# Fitting a nanobody to the helices of a FlgM domain protein

How can a binder cover a greasy surface when charged side chains lie all around it? The target here, an anti-sigma-28 factor FlgM C-terminal domain-containing protein from a Calditrichota bacterium, poses that problem. Its largely helical site mixes aliphatic and aromatic residues with acids and bases. Burying the hydrocarbon is favorable, but burying a charge without a partner is costly.

Target sequence: MKKLISENTIEELYNSGKMRLEVDMADTIVTPQAQNSAQKLGVELVEIKTKSKVSYADKQKIINEVQKHFSGGRFSKSKIENAIHNVLAGLNDLS

Starting nanobody: QVQLVESGGGLVQAGGSLRLSCAASRSISSFFNMGWYRQAPGKQRELVADIDILGSTNYADSVKGRFTIARDNAKNTAYLQMNSLKPEDTAVYYCNAAYFPSRDYQLWGQGTQVTVSS

All structures and effects on binding described here are a prediction model's educated guesses, and none has been measured. Residues are numbered sequentially along each chain, not by an antibody scheme.

At the start, the binder's CDR1 and CDR2 loops gather around the target's His69 and Phe70, while CDR3 reaches Ile62, Leu91 and Leu94. Each round mutates the running best and is compared with it. Mutations are discarded unless described as kept.

## 1. What does Tyr99→Gln do in CDR3?

The model rates this variant less likely to bind. The binder's Tyr99 hydrogen-bonds to the target's Asp93 and lies against both Asp93 and Leu94. Glutamine can also donate a hydrogen bond, but the variant has no reliable predicted placement. The broad aromatic ring may be what it misses.

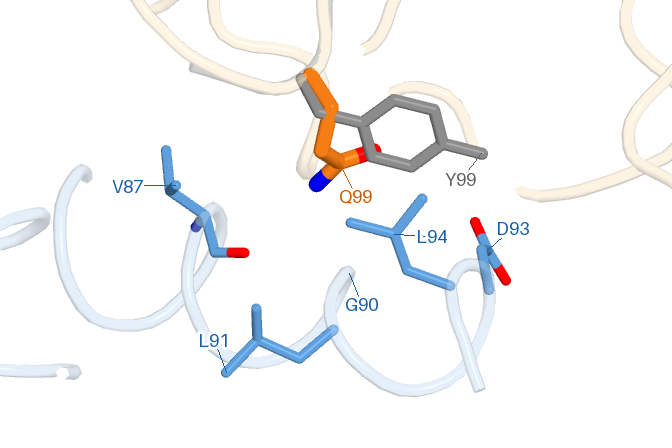
Tyr99→Gln, overlaid on the earlier pose near Asp93 and Leu94, with the old side chain gray, the new one orange and target residues blue. Here and below, any dashes link polar atoms that lie close in one sampled model; the text follows the consensus of the predictions, so the two can differ.

## 2. How does Leu54→Ile fare in CDR2?

Binding becomes far less likely, by the model. The binder's Leu54 nestles against the target's Phe70, Phe75 and Ala83, whereas with isoleucine the complex cannot be placed with confidence. The two side chains are equally large and similarly greasy, which points to shape: isoleucine branches closer to the backbone.

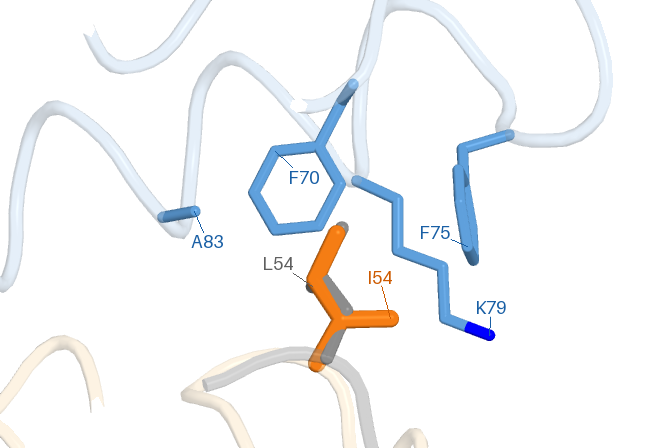
Leu54→Ile beside the target's Phe70, Phe75 and Ala83.

## 3. What about Leu54→Asn?

This variant is predicted to be much less likely to bind, and its docking is uncertain. Asparagine branches where leucine does but ends in a polar amide. The target's Phe70, Phe75 and Ala83 offer no side-chain hydrogen-bond partners, so stripping water from that amide would probably go unrewarded.

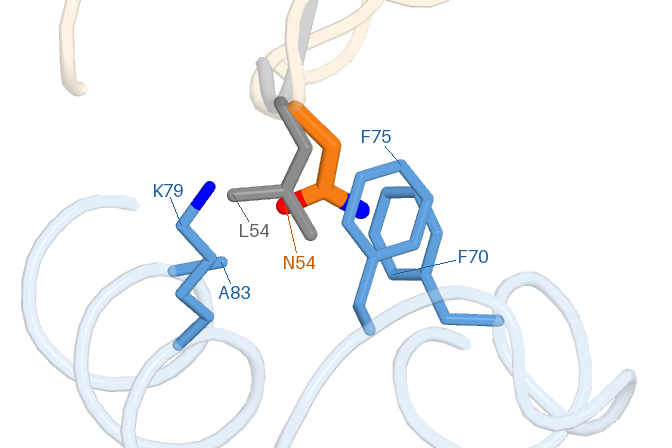
Leu54→Asn, overlaid on the earlier pose near the target's Phe70, Phe75 and Ala83.

## 4. What follows from Pro101→Val in CDR3?

The modelled likelihood of binding falls. Valine touches the target's Glu65 and Val66 just as proline does. Elsewhere, the binder's Ser30 gains a hydrogen bond to the backbone of the target's Asn86, while the binder's Tyr99 loses its bond to Asp93. Proline's ring restricts the backbone, so it may help hold CDR3 in shape.

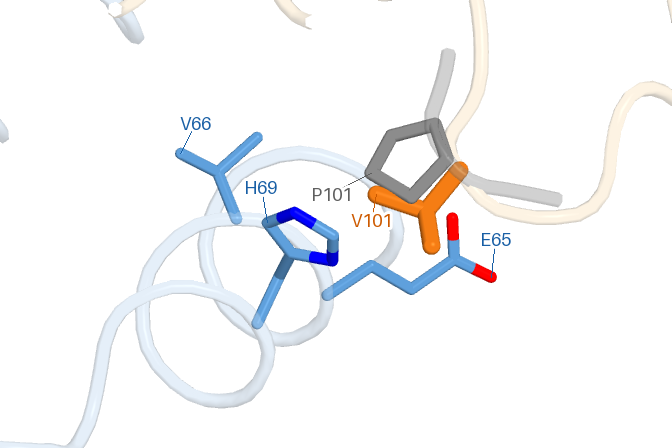
Pro101→Val beside the target's Glu65, Val66 and His69.

## 5. How does the model judge Leu54→Phe?

It finds the variant far less likely to bind. An aromatic ring might seem a natural partner for the target's Phe70 and Phe75, yet no dependable pose emerges. The space that leucine fills between those rings and Ala83 may be too tight for a larger, rigid group.

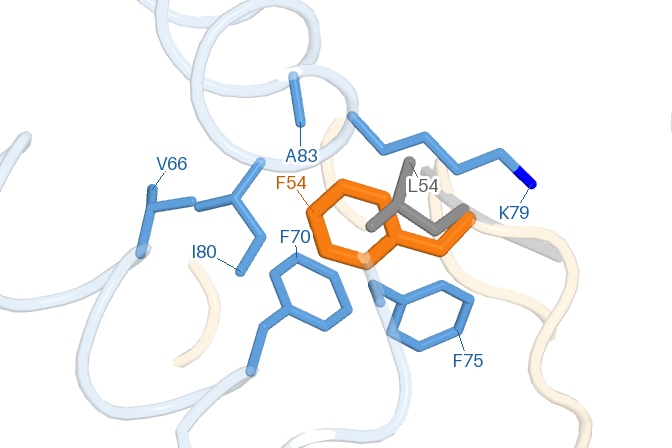
Leu54→Phe, overlaid on the earlier pose near the target's Phe70, Phe75, Ile80 and Ala83.

## 6. What happens with Ile53→Phe in CDR2?

The predicted chance of binding drops sharply. The binder's Ile53 rests on the target's Phe70 and Ala83, sharing that patch with its neighbor at position 54. With phenylalanine the model settles on no clear arrangement, perhaps because a flat ring cannot fit where the compact, branched chain does.

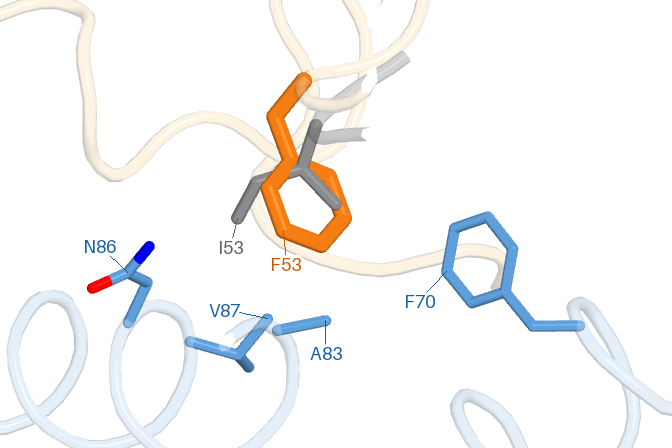
Ile53→Phe beside the target's Phe70, Ala83 and Val87.

## 7. What does Ser56→Arg bring to CDR2?

By the model, it makes binding much less likely. The binder's Ser56 hydrogen-bonds to the target's Arg74, and the variant has no trustworthy pose. A second arginine would replace a small hydrogen-bond acceptor with a long positive side chain, so repulsion is a plausible cause.

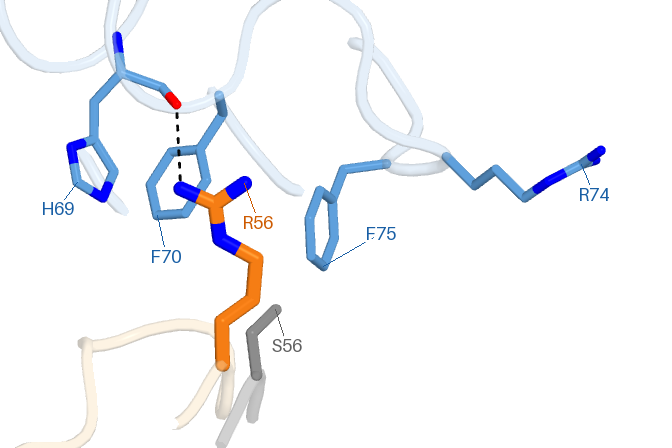
Ser56→Arg beside the target's Arg74 and Phe75.

## 8. Where does Ile53→Asn lead?

It leads to a design far less likely to bind, according to the model, which cannot position it reliably. Asparagine is no bulkier than isoleucine, so crowding is an unlikely explanation. More probably, its amide is a poor substitute for hydrocarbon against the target's Phe70 and Ala83.

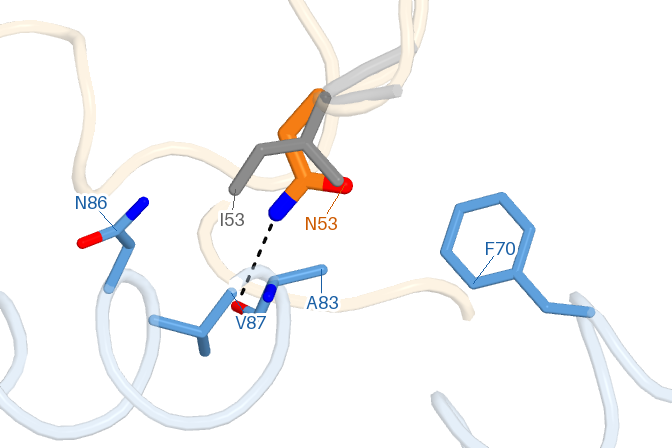
Ile53→Asn beside the target's Phe70, Ala83 and Asn86.

## 9. And Ile53→Tyr?

Here too, binding is predicted to be much less likely. Isoleucine's fit against the target's Phe70 and Ala83 gives way to an unresolved pose, and adding a hydroxyl does not rescue the ring. Together, the mutations at binder position 53 suggest a need for something both compact and nonpolar.

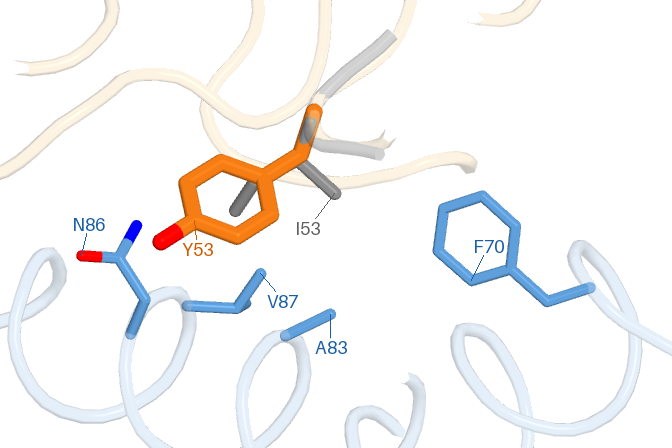
Ile53→Tyr beside the target's Phe70, Ala83 and Val87.

## 10. What is the effect of Ser56→Glu?

The model considers this variant more likely to bind, and it becomes the running best. Where serine makes a hydrogen bond to the target's Arg74, glutamate forms a salt bridge, and its longer chain also lies along Arg74 and Phe75. Set beside the arginine result in round 7, this suggests that complementary charge matters here.

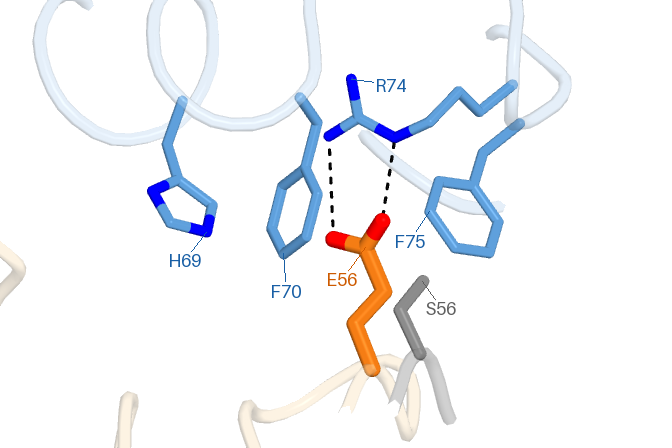
Ser56→Glu beside the target's Arg74 and Phe75.

## 11. What comes of Asp104→Glu in CDR3?

The variant is about as likely to bind as before, by the model, so the running best keeps aspartate. Neither acid holds a lasting contact with the target in this design. Lengthening the side chain by one carbon preserves its charge and apparently brings it no new partner.

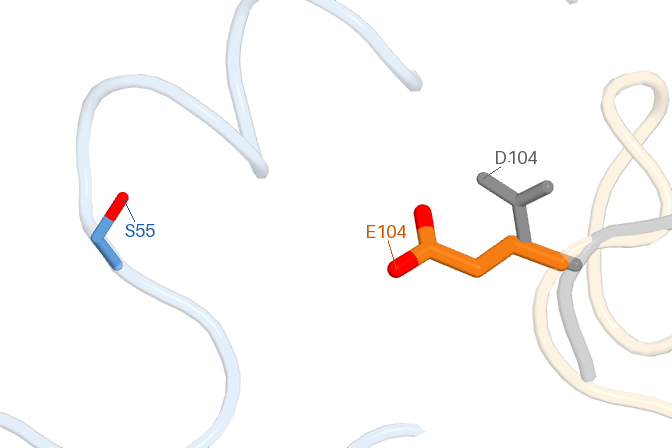
Asp104→Glu with the target's Ser55.

## 12. How does Asn33→Phe play out in CDR1?

Binding becomes more likely in the model, and the mutation is kept alongside Glu56. Asparagine has no persistent target contact, whereas phenylalanine leans against the target's His69, plausibly adding useful ring-to-ring packing. The loop's other contacts shift too: the binder's Ser30 hydrogen-bonds to the backbone of the target's Asn86, and the binder's Phe32 lets go of Val87.

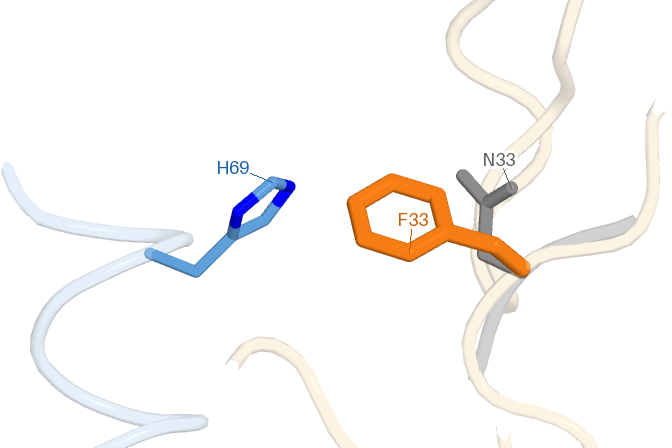
Asn33→Phe beside the target's His69.

## 13. What do Ser30→Gly/Phe100→Asp do together?

The pair is more likely to bind, by the model, and both mutations join the running best. In CDR1, Gly30 gives up serine's hydrogen bond and only grazes the target's Asn86, Val87 and Gly90. In CDR3, Phe100 covers the target's Ile62, Val87, Leu91 and Leu94, but Asp100 retains only Ile62 and sits near the like charge of Glu65.

Those changes alone do not explain the gain, but the rest of CDR3 finds new partners. The binder's Tyr99 leaves the target's Asp93 and reaches Leu91, its Ser102 hydrogen-bonds to Glu65, and its Asp104 forms a salt bridge with Lys61. A reseated loop may outweigh the losses, though neither mutation can be credited separately.

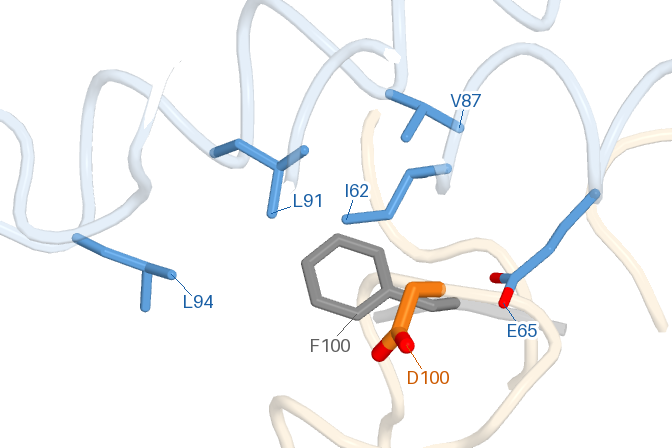
Phe100→Asp beside the target's Ile62, Glu65, Leu91 and Leu94.

## 14. How do Leu54→Pro/Asp104→Pro turn out?

The model judges binding far less likely and finds no convincing pose. The mutations remove both the leucine that meets the target's Phe70, Phe75 and Ala83 and the acid that now pairs with its Lys61. Proline could also distort either binder loop, and the blame cannot be divided.

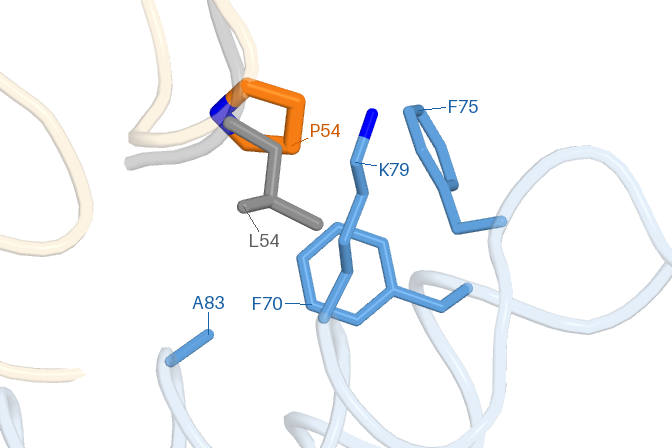
Leu54→Pro beside the target's Phe70, Phe75 and Ala83.

## 15. What does Leu54→Ala change?

It leaves the design less likely to bind, as modelled. Alanine still touches the target's Phe70 and Phe75 but falls short of Ala83, and the binder's Glu56 stops packing against Arg74. The penalty is milder than for isoleucine, asparagine or phenylalanine, although those were tried on the starting design. Underfilling this spot may be easier to tolerate than a mismatch in shape or polarity.

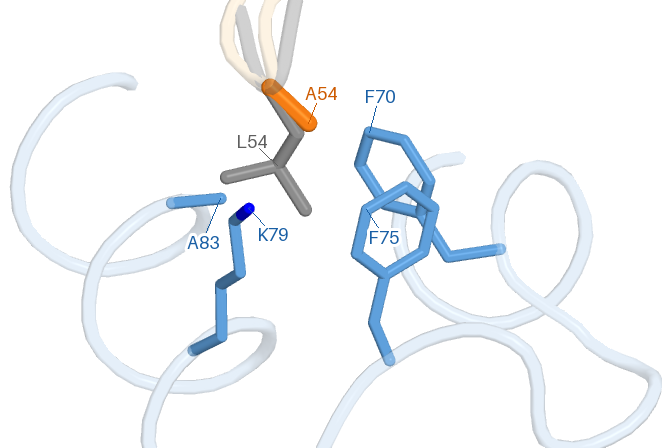
Leu54→Ala beside the target's Phe70, Phe75 and Ala83.

## 16. What results from Glu56→Met/Pro101→His?

The computed likelihood of binding falls steeply. Methionine rests on the target's Phe70 and Phe75 but cannot make glutamate's salt bridge with Arg74. Histidine keeps proline's contact with the target's Glu65 while losing Val66. Either change could be costly, and this round does not separate them.

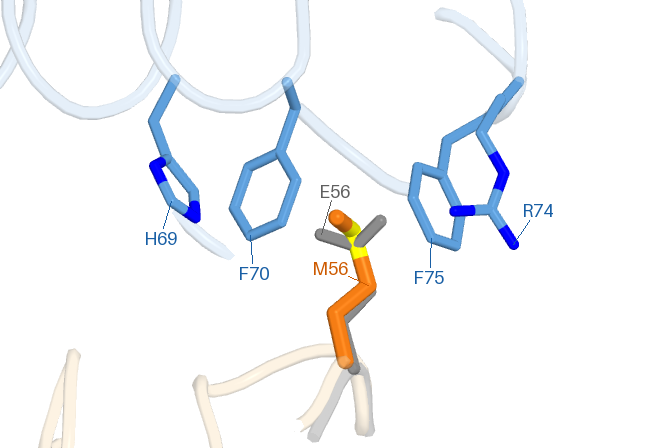
Glu56→Met beside the target's Phe70, Arg74 and Phe75.

## 17. How does Asp100→Met compare?

It is much less likely to bind, the model predicts. Methionine still touches the target's Ile62 and removes the like-charge pairing with Glu65, which looks attractive locally. However, the binder's Tyr105 loses its packing against the target's Val54 and Ile62, along with its hydrogen bond to Asp58. Aspartate may therefore support a CDR3 shape that lets Tyr105 reach the surface.

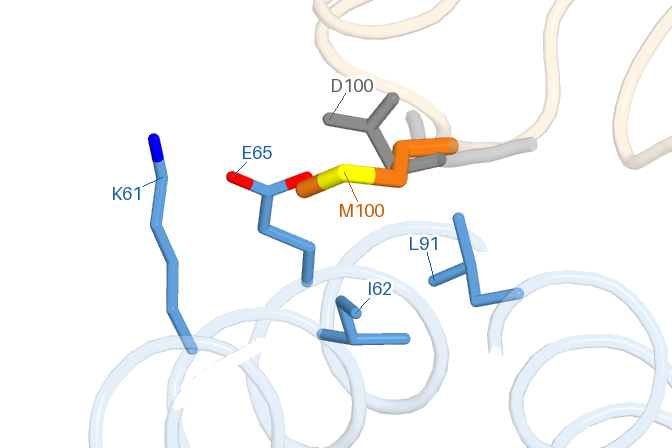
Asp100→Met beside the target's Ile62, Glu65 and Leu91.

## 18. What does Phe32→Leu do in CDR1?

By the model, binding becomes far less likely. In the running best, the binder's Phe32 spans the target's Val66, His69, Phe70 and, once again, Val87. Leucine reaches only Val66 and Phe70, suggesting that the ring's breadth matters. The binder's Arg26 gains a hydrogen bond to the backbone of the target's Asp93, but its Glu56 and Tyr105 no longer pack against Arg74 and Leu94, respectively.

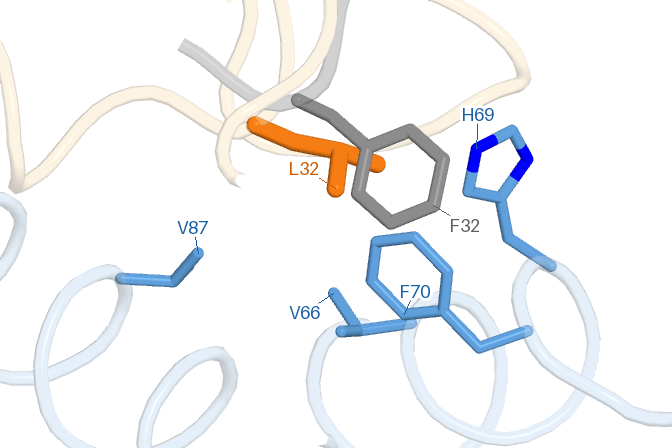
Phe32→Leu beside the target's Val66, His69, Phe70 and Val87.

## What does this target want from a binder?

The best design overall comes from round 13 and carries Ser30→Gly/Asn33→Phe/Ser56→Glu/Phe100→Asp. The model finds it far more likely to bind than the starting nanobody and is confident of its interface.

Final nanobody: QVQLVESGGGLVQAGGSLRLSCAASRSISGFFFMGWYRQAPGKQRELVADIDILGETNYADSVKGRFTIARDNAKNTAYLQMNSLKPEDTAVYYCNAAYDPSRDYQLWGQGTQVTVSS

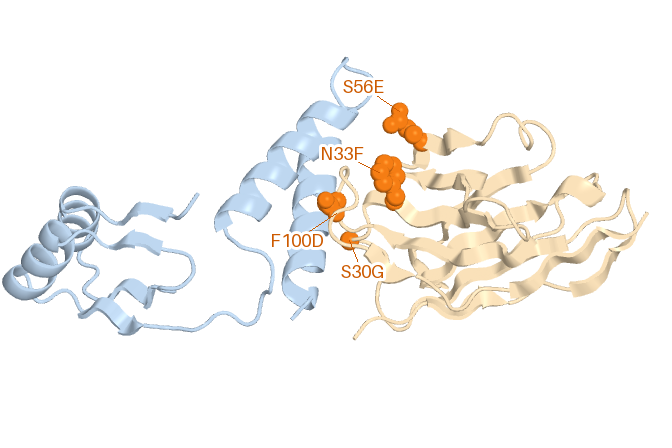
The final complex, with the target pale blue, the binder pale orange and the side chains that differ from the start as orange spheres.

The predictions favor closely fitted nonpolar side chains around the target's Phe70. In CDR2, that means Ile53 and Leu54, which also meet Ala83. In CDR1, it means a broad ring at position 32 and another at position 33 against the target's His69, to which the binder's Asp52 hydrogen-bonds. At the edge of this patch, they favor an acid at binder position 56 to pair with the target's Arg74.

CDR3 seems to work as a unit. The favored version has Tyr99 and Tyr105 over the target's Leu91 and Leu94, with Asp100 and Pro101 possibly setting the loop's shape. The binder's Ser102, Asp104 and Tyr105 make polar links to the target's Glu65, Lys61 and Asp58, respectively.

The predictions argue against aromatic rings or polar amides at binder positions 53 and 54, even modest reshaping of Leu54, a smaller side chain at 32 and a positive charge facing the target's Arg74. They also caution against replacing Asp100 merely to relieve its apparent charge conflict, since the rest of the loop may depend on it.